Engineer: The target is [ribosomal protein bS18]-alanine N-acetyltransferase from a Clostridiales bacterium, possibly one domain of it: MIIREWKIADNEVIEALERECFKTPWTREMLDGSFTLNNFAGFIADENGSVAGYIGVIYDEWDGEILNVAVRESERKKGYGKALMQTALDFLKEKGKENVFLEVRRGNIVAQNLYFSLGFTKIGERKKYYENTEDAFVLGKKLR

The starting nanobody, numbered sequentially like the target, is: EVQLVESGGGLVQAGGSLRLSCVASGISIKGNVMAWYRQPPGNERDWVATIRFEIPRYADSVKGRFTVSRDNAKNTLYLQMNSLEPEDTATYYCWDISDKIWGQGTLVTVSS

Predicted complex (target, then binder):
Amino acid sequence: MIIREWKIADNEVIEALERECFKTPWTREMLDGSFTLNNFAGFIADENGSVAGYIGVIYDEWDGEILNVAVRESERKKGYGKALMQTALDFLKEKGKENVFLEVRRGNIVAQNLYFSLGFTKIGERKKYYENTEDAFVLGKKLR
Amino acid sequence: EVQLVESGGGLVQAGGSLRLSCVASGISIKGNVMAWYRQPPGNERDWVATIRFEIPRYADSVKGRFTVSRDNAKNTLYLQMNSLEPEDTATYYCWDISDKIWGQGTLVTVSS
């Protein structure tokens, strides 16, 4: 397992993985659009030349936000999710960020347990009544 | 259809003020992490301001001059820009970080 920088050229493979992992996947345009930001960073879990998973983060002068993290279904429970998250946390800490935040669906217990094991705590909720989508927990972790 | 539409841009003299609006349709922005970014000509998009749990944060370059706010009843995010400088010239974009939706942008040109 190798964790490497997510490059715009990876977006074809990541688009396919988004369709596998999410009911509402990011489009290619959304993925490419992340690379127009001066404050986006992404990482890929590479298993023998194949993309096993990815994580994207943005950050401002104070805090970071985990935008997405996904692991290919066939590659789950091999530690890739934890490795991707730890890489993102280390990156944000090296950048001097105070906090990191993420949102996770109320019903995604597996992801929640991973995030709690990494020291995230629930700091709020986001209600989604307009689109008939599930509510989300807002999780946070102090980095310094 | 889900979209964010920015408005309020235009030509303004240095020292002037503008208020940008970002109207959401097809989604609610209540409780969402919302941000303003700007893209100067020929450059990447730079972070300007974020509002999370009604607590704003600002880039150092705009602190004290810009104010982000939202009106949940109008489903609208605002950016009040005061004491504008030529360096503020850019296309300004609204971003719903929670739902990962960008607006189309509104151009602000600050002349000396």

Analyst: None of these binders has been made or assayed, so all structures and binding effects are predictions.

Engineer: The first step makes R57K, I97V and D99S in the binder. What changes?

Analyst: Arg57 touches target Trp62 and pairs with Asp63, Ile97 rests on target Ile58 and Glu65, and Asp99 forms salt bridges with target Arg126 and Lys128. The result is a large predicted loss, with no reliable placement. Serine cannot keep those bridges, though any of the replacements could contribute.

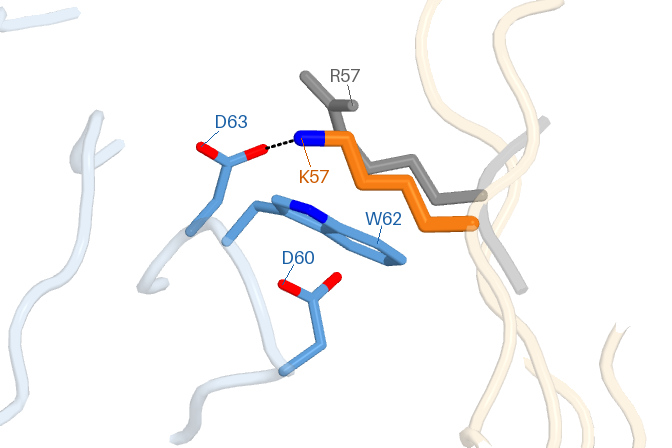
R57K near target Trp62 and Asp63, with the old side chain gray, the new one orange and target residues blue. These views use one predicted model apiece and draw its polar contacts as dashes; the description keeps to bonds found in a majority of the models.

Engineer: What about G26S, N32F and F53G?

Analyst: Gly26 grazes target Tyr130, Asn32 hydrogen-bonds to target Arg126, and Phe53 covers target Ile123 and Val138. This variant comes out behind in the prediction. Ser26 and Ser98 gain hydrogen bonds, but Phe32 only leans on Arg126 and Gly53 leaves the hydrophobic patch bare, which probably outweighs them.

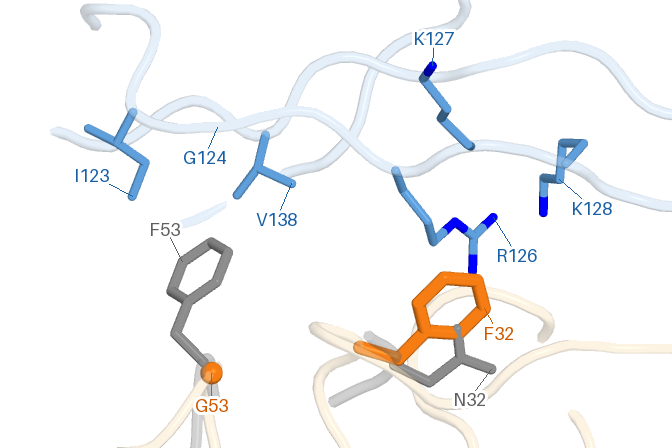
N32F and F53G with target Ile123, Arg126 and Val138.

Engineer: And G26D, S28Y and R52I?

Analyst: Gly26 and Ser28 skim the target around Tyr130, while Arg52 pairs with target Glu65 and lies against Phe101. The design is predicted to bind much more weakly, and its position is uncertain. Losing the arginine's charge and reach is a plausible cause.

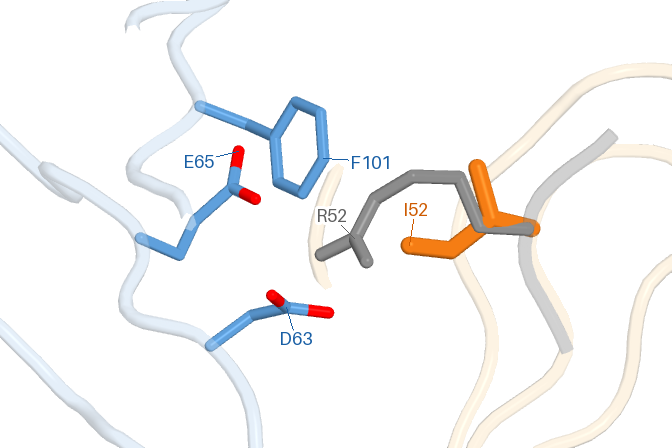
R52I overlaid on the earlier design's pose, near target Glu65 and Phe101.

Engineer: How do G31D, N32D and P56T fare?

Analyst: Gly31 brushes target Arg126, Asn32 hydrogen-bonds to it, and Pro56 has no lasting contact. They bring a predicted gain and become the baseline. Asp31 rests on Arg126 and bonds to the backbone of target Lys127, Asp32 bridges to target Arg126 and Lys128, and Thr56 stays clear. Acids seem to suit this basic stretch, though no replacement is isolated.

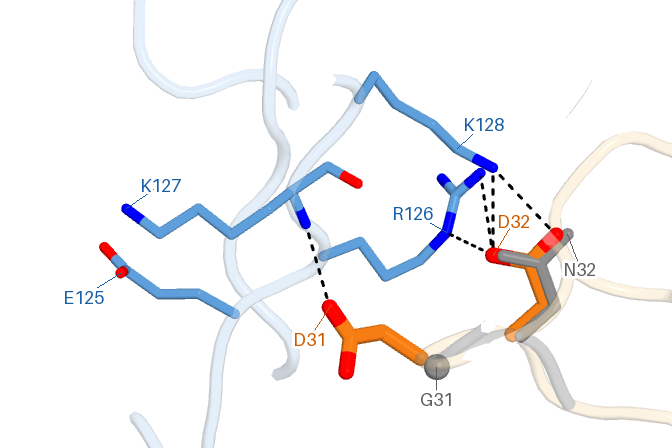
N32D and G31D beside target Arg126, Lys127 and Lys128.

Engineer: From there, what do D31W, D99W and K100Y do?

Analyst: Both aspartates engage that basic stretch, and Lys100 lies against target Trp26 and Leu67, bonding to the latter's backbone. The variant falls far behind in the prediction, without a dependable complex. Bulky aromatics remove the charges and may also crowd the site.

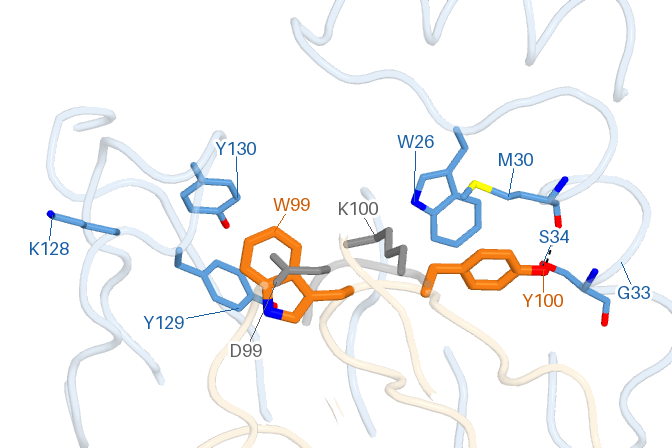
K100Y and D99W among target Trp26, Met30 and Lys128.

Engineer: What follows from R57H, A59Y and S98G?

Analyst: Arg57 holds target Trp62 and Asp63, Ala59 grazes target Glu61, and Ser98 hydrogen-bonds to target Glu103. The predicted loss is large, and the new contacts are unresolved. Giving up polar links at separate sites may be responsible, as may tyrosine's bulk.

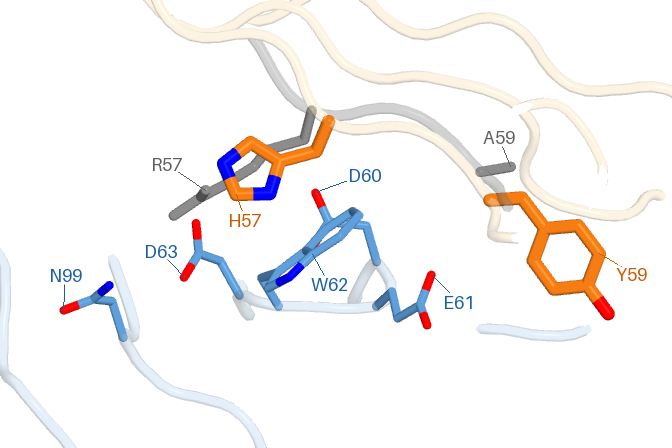
R57H and A59Y beside target Glu61, Trp62 and Asp63.

Engineer: How about S28A, R52M and Y58M?

Analyst: Ser28 makes a backbone hydrogen bond with target Glu131, Arg52 pairs with target Glu65, and Tyr58 skims target Glu61 and Trp62. Much weaker binding is predicted, with no trustworthy arrangement. Methionine is long but neutral, so the missing charge at 52 is again a suspect.

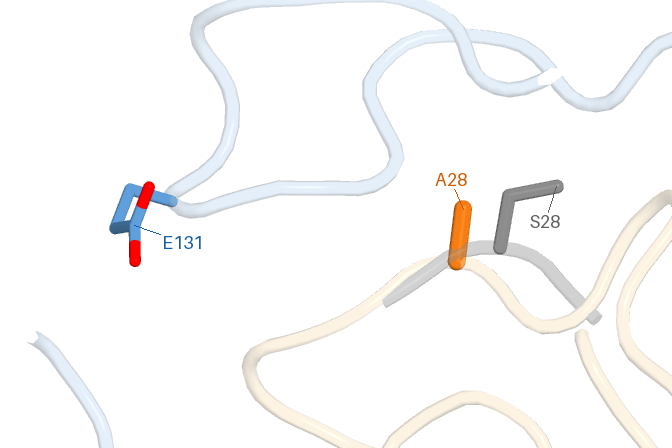
S28A with target Glu131.

Engineer: And I27Y, R52L and R57N?

Analyst: Ile27 touches target Glu131, while the arginines pair with target Glu65 and Asp63. This step comes out far behind in the prediction and cannot be placed reliably. Those target acids presumably lose their positive partners.

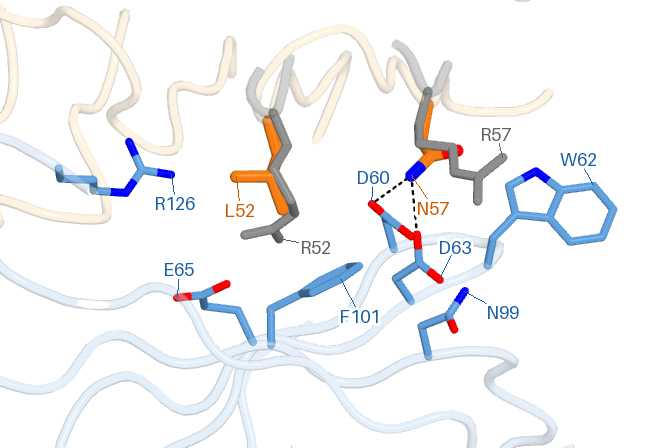
R57N and R52L near target Trp62, Asp63, Glu65 and Phe101.

Engineer: What happens with D31Y, W95I and D99E?

Analyst: The aspartates face the target's basic stretch, and Trp95 sits on target Leu37, Ile58 and Leu67. A large predicted loss follows, leaving the geometry unclear. Isoleucine may underfill the hydrophobic patch, and glutamate keeps the charge at 99 but may misplace it.

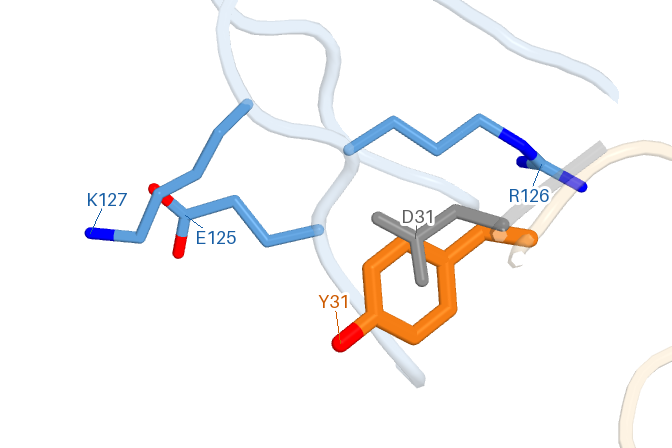
D31Y beside target Arg126 and Lys127.

Engineer: Where do S28K, Y58L and S98N land?

Analyst: Ser28 bonds to target Glu131, Tyr58 lightly meets target Glu61 and Trp62, and Ser98 bonds to target Glu103. The prediction is about level, so the baseline stays. Lys28 rests on target Tyr129 and Tyr130, Leu58 remains marginal, and Asn98 bonds to target Arg126, while Asp32 loses its bridge to target Lys128. These exchanges may cancel.

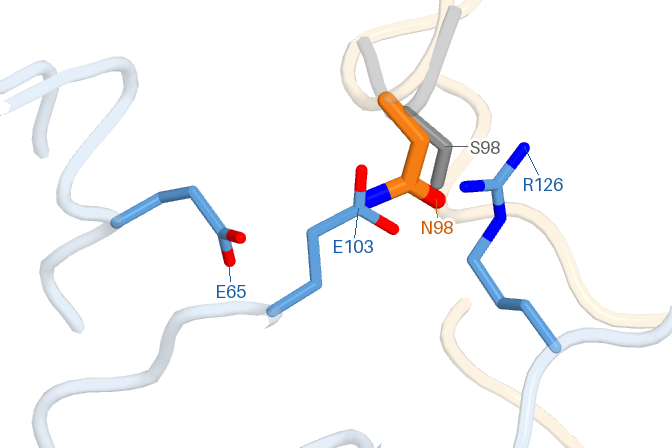
S98N with target Glu103 and Arg126.

Engineer: What of R52I, Y58D and S98V?

Analyst: Arg52 and Ser98 engage target Glu65 and Glu103, with Tyr58 at the edge near target Glu61. The variant is predicted to bind far more weakly, with no settled orientation. Isoleucine and valine cannot supply those polar bonds, and Asp58 might be repelled by Glu61.

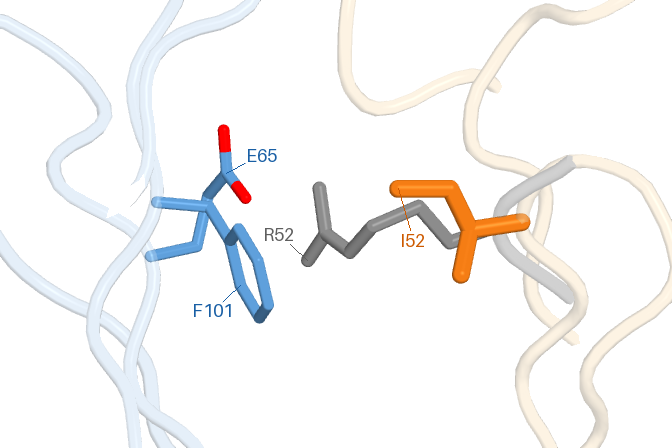
R52I superimposed on the earlier design's pose, with target Glu65 and Phe101.

Engineer: And I27H, R57H and A59I?

Analyst: Ile27 touches target Glu131, Arg57 bridges to target Asp63, and Ala59 grazes target Glu61. This is a predicted loss. His57 keeps target Trp62 and bonds to target Asp60 but lacks the salt bridge, while His27 and Ile59 make only glancing contact. The lost bridge may matter, along with Asp31's lost bond to target Lys127.

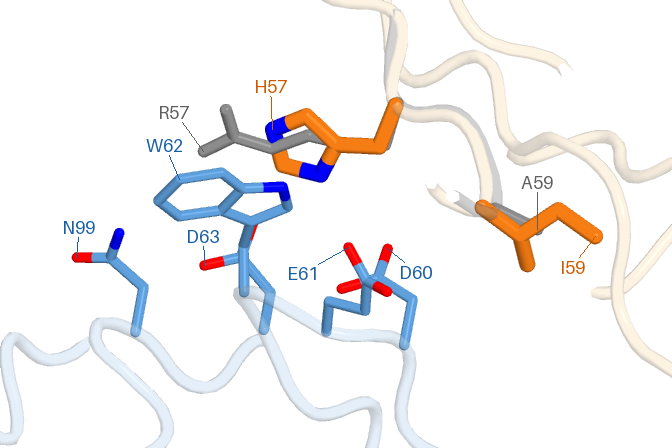
R57H and A59I near target Asp60, Glu61, Trp62 and Asp63.

Engineer: How do D31Y, F53G and Y58K compare?

Analyst: Asp31 bonds to target Lys127, Phe53 covers target Gly124 and Val138, and Tyr58 brushes target Glu61 and Trp62. They come out behind in the prediction. Tyr31 touches Lys127 without the hydrogen bond, Gly53 loses contact, and Lys58 stays peripheral. Both steps containing F53G lose ground, suggesting the ring is useful.

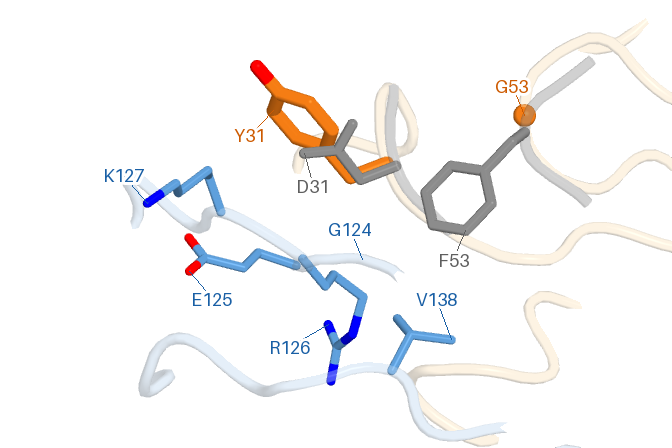
D31Y and F53G with target Gly124, Arg126, Lys127 and Val138.

Engineer: What about S28T, I55W and K100R?

Analyst: Ser28 bonds to target Glu131, Ile55 has no stable partner, and Lys100 engages target Trp26 and Leu67. This design is predicted to bind more tightly and becomes the baseline. Arg100 keeps lysine's contacts and adds a hydrogen bond to target Asn68, Thr28's backbone bond goes to target Lys128, and Trp55 stays clear. Binder Arg45 loses its backbone bonds to target Thr36 and Asn38. Arg100's broader hydrogen-bonding head may explain the gain, but its effect is not isolated.

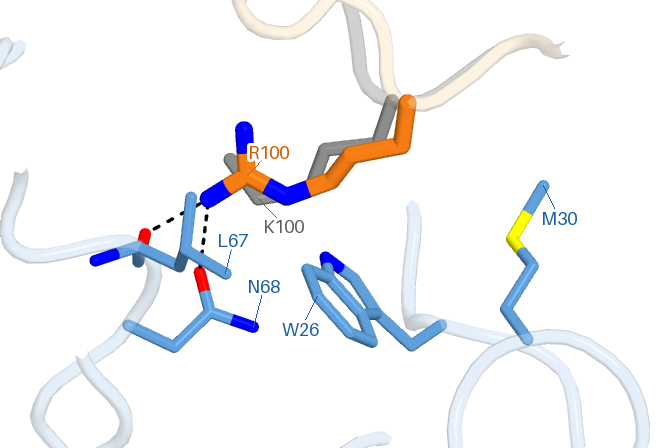
K100R beside target Trp26, Leu67 and Asn68.

Engineer: On that baseline, what do R52L, Y58D and D99T give?

Analyst: Arg52 pairs with target Glu65, Tyr58 skims target Glu61 and Trp62, and Asp99 pairs with target Arg126 and Lys128. They give a large predicted loss and no credible placement. Removing salt bridges to both acidic and basic patches is the likely reason.

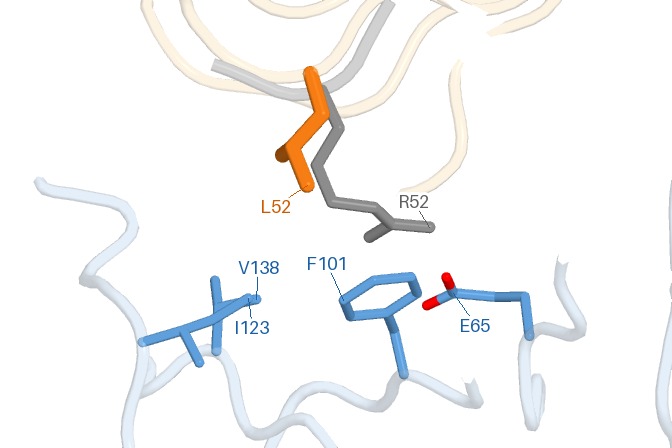
R52L laid onto the earlier design's pose, near target Glu65 and Phe101.

Engineer: And G26Q, K30T and I97L?

Analyst: Gly26 has no lasting contact, Lys30 grazes target Lys127, and Ile97 rests on target Ile58. Predicted binding is essentially unchanged, and the baseline stands. Leu97 shifts to target Glu65 and Leu67, while Gln26 and Thr30 touch little or nothing. Binder Tyr37 and Trp95 each lose some packing, perhaps offsetting leucine's new contacts.

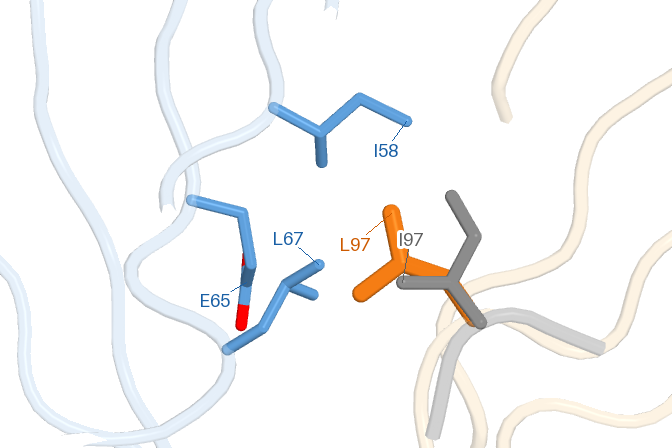
I97L among target Ile58, Glu65 and Leu67.

Engineer: How do D31L, D32E and F53Y fare?

Analyst: The aspartates hold the target from Arg126 to Lys128, and Phe53 lies on target Gly124, Glu125 and Val138. The variant ends up far behind in the prediction, with no reliable contacts to explain why. Leucine's side chain cannot hydrogen-bond, and the longer acid or added hydroxyl may fit poorly.

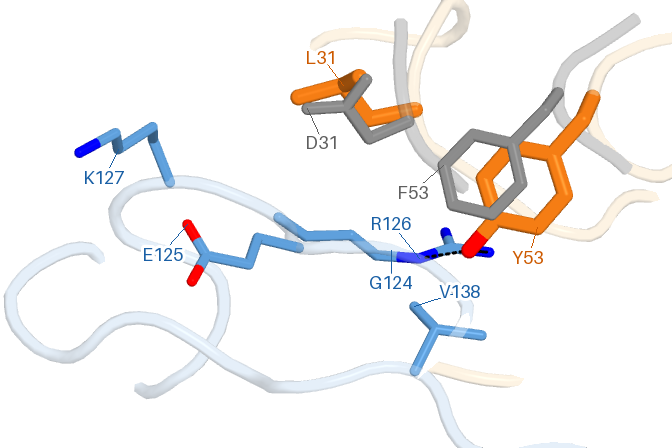
F53Y and D31L near target Gly124, Arg126, Lys127 and Val138.

Engineer: Which design is best overall?

Analyst: The one carrying S28T, G31D, N32D, I55W, P56T and K100R comes out ahead of the start in the prediction, with moderate confidence in its interface: EVQLVESGGGLVQAGGSLRLSCVASGITIKDDVMAWYRQPPGNERDWVATIRFEWTRYADSVKGRFTVSRDNAKNTLYLQMNSLEPEDTATYYCWDISDRIWGQGTLVTVSS

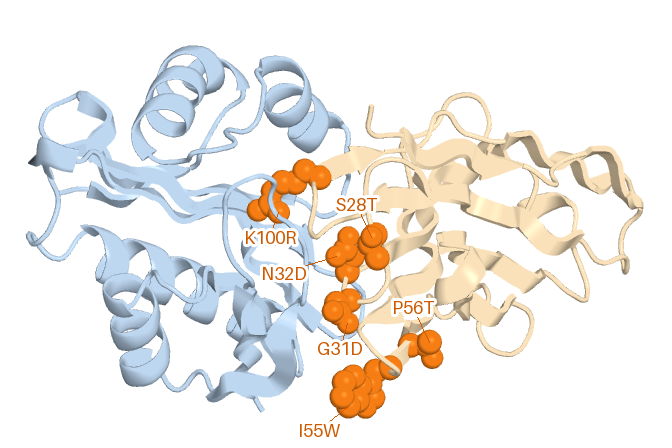
The whole final complex, target pale blue and binder pale orange, with side chains that differ from the start as orange spheres.

Engineer: What does this target want from a binder?

Analyst: The predictions favor matched charges around hydrophobic packing. Binder aspartates at 31, 32 and 99 suit the target's Arg126 to Lys128 stretch, while binder Arg52 and Arg57 meet target Glu65 and Asp63. Arginine at 100 reaches target Trp26, Leu67 and Asn68. Binder Tyr37, Trp95 and Trp102 gather on target Leu37, Trp47 lies along target Asp60 to Trp62, and Phe53 covers target Val138. Binder position 97 appears to accept isoleucine or leucine, and 98 a small polar residue.

The predictions argue most against replacing Arg52 or Asp99, since every step doing so shows a large loss. They also disfavor giving up Arg57, stripping the rings from 53 or 95, and putting bulky uncharged residues at 31. Because replacements always come in groups, each preference remains an inference.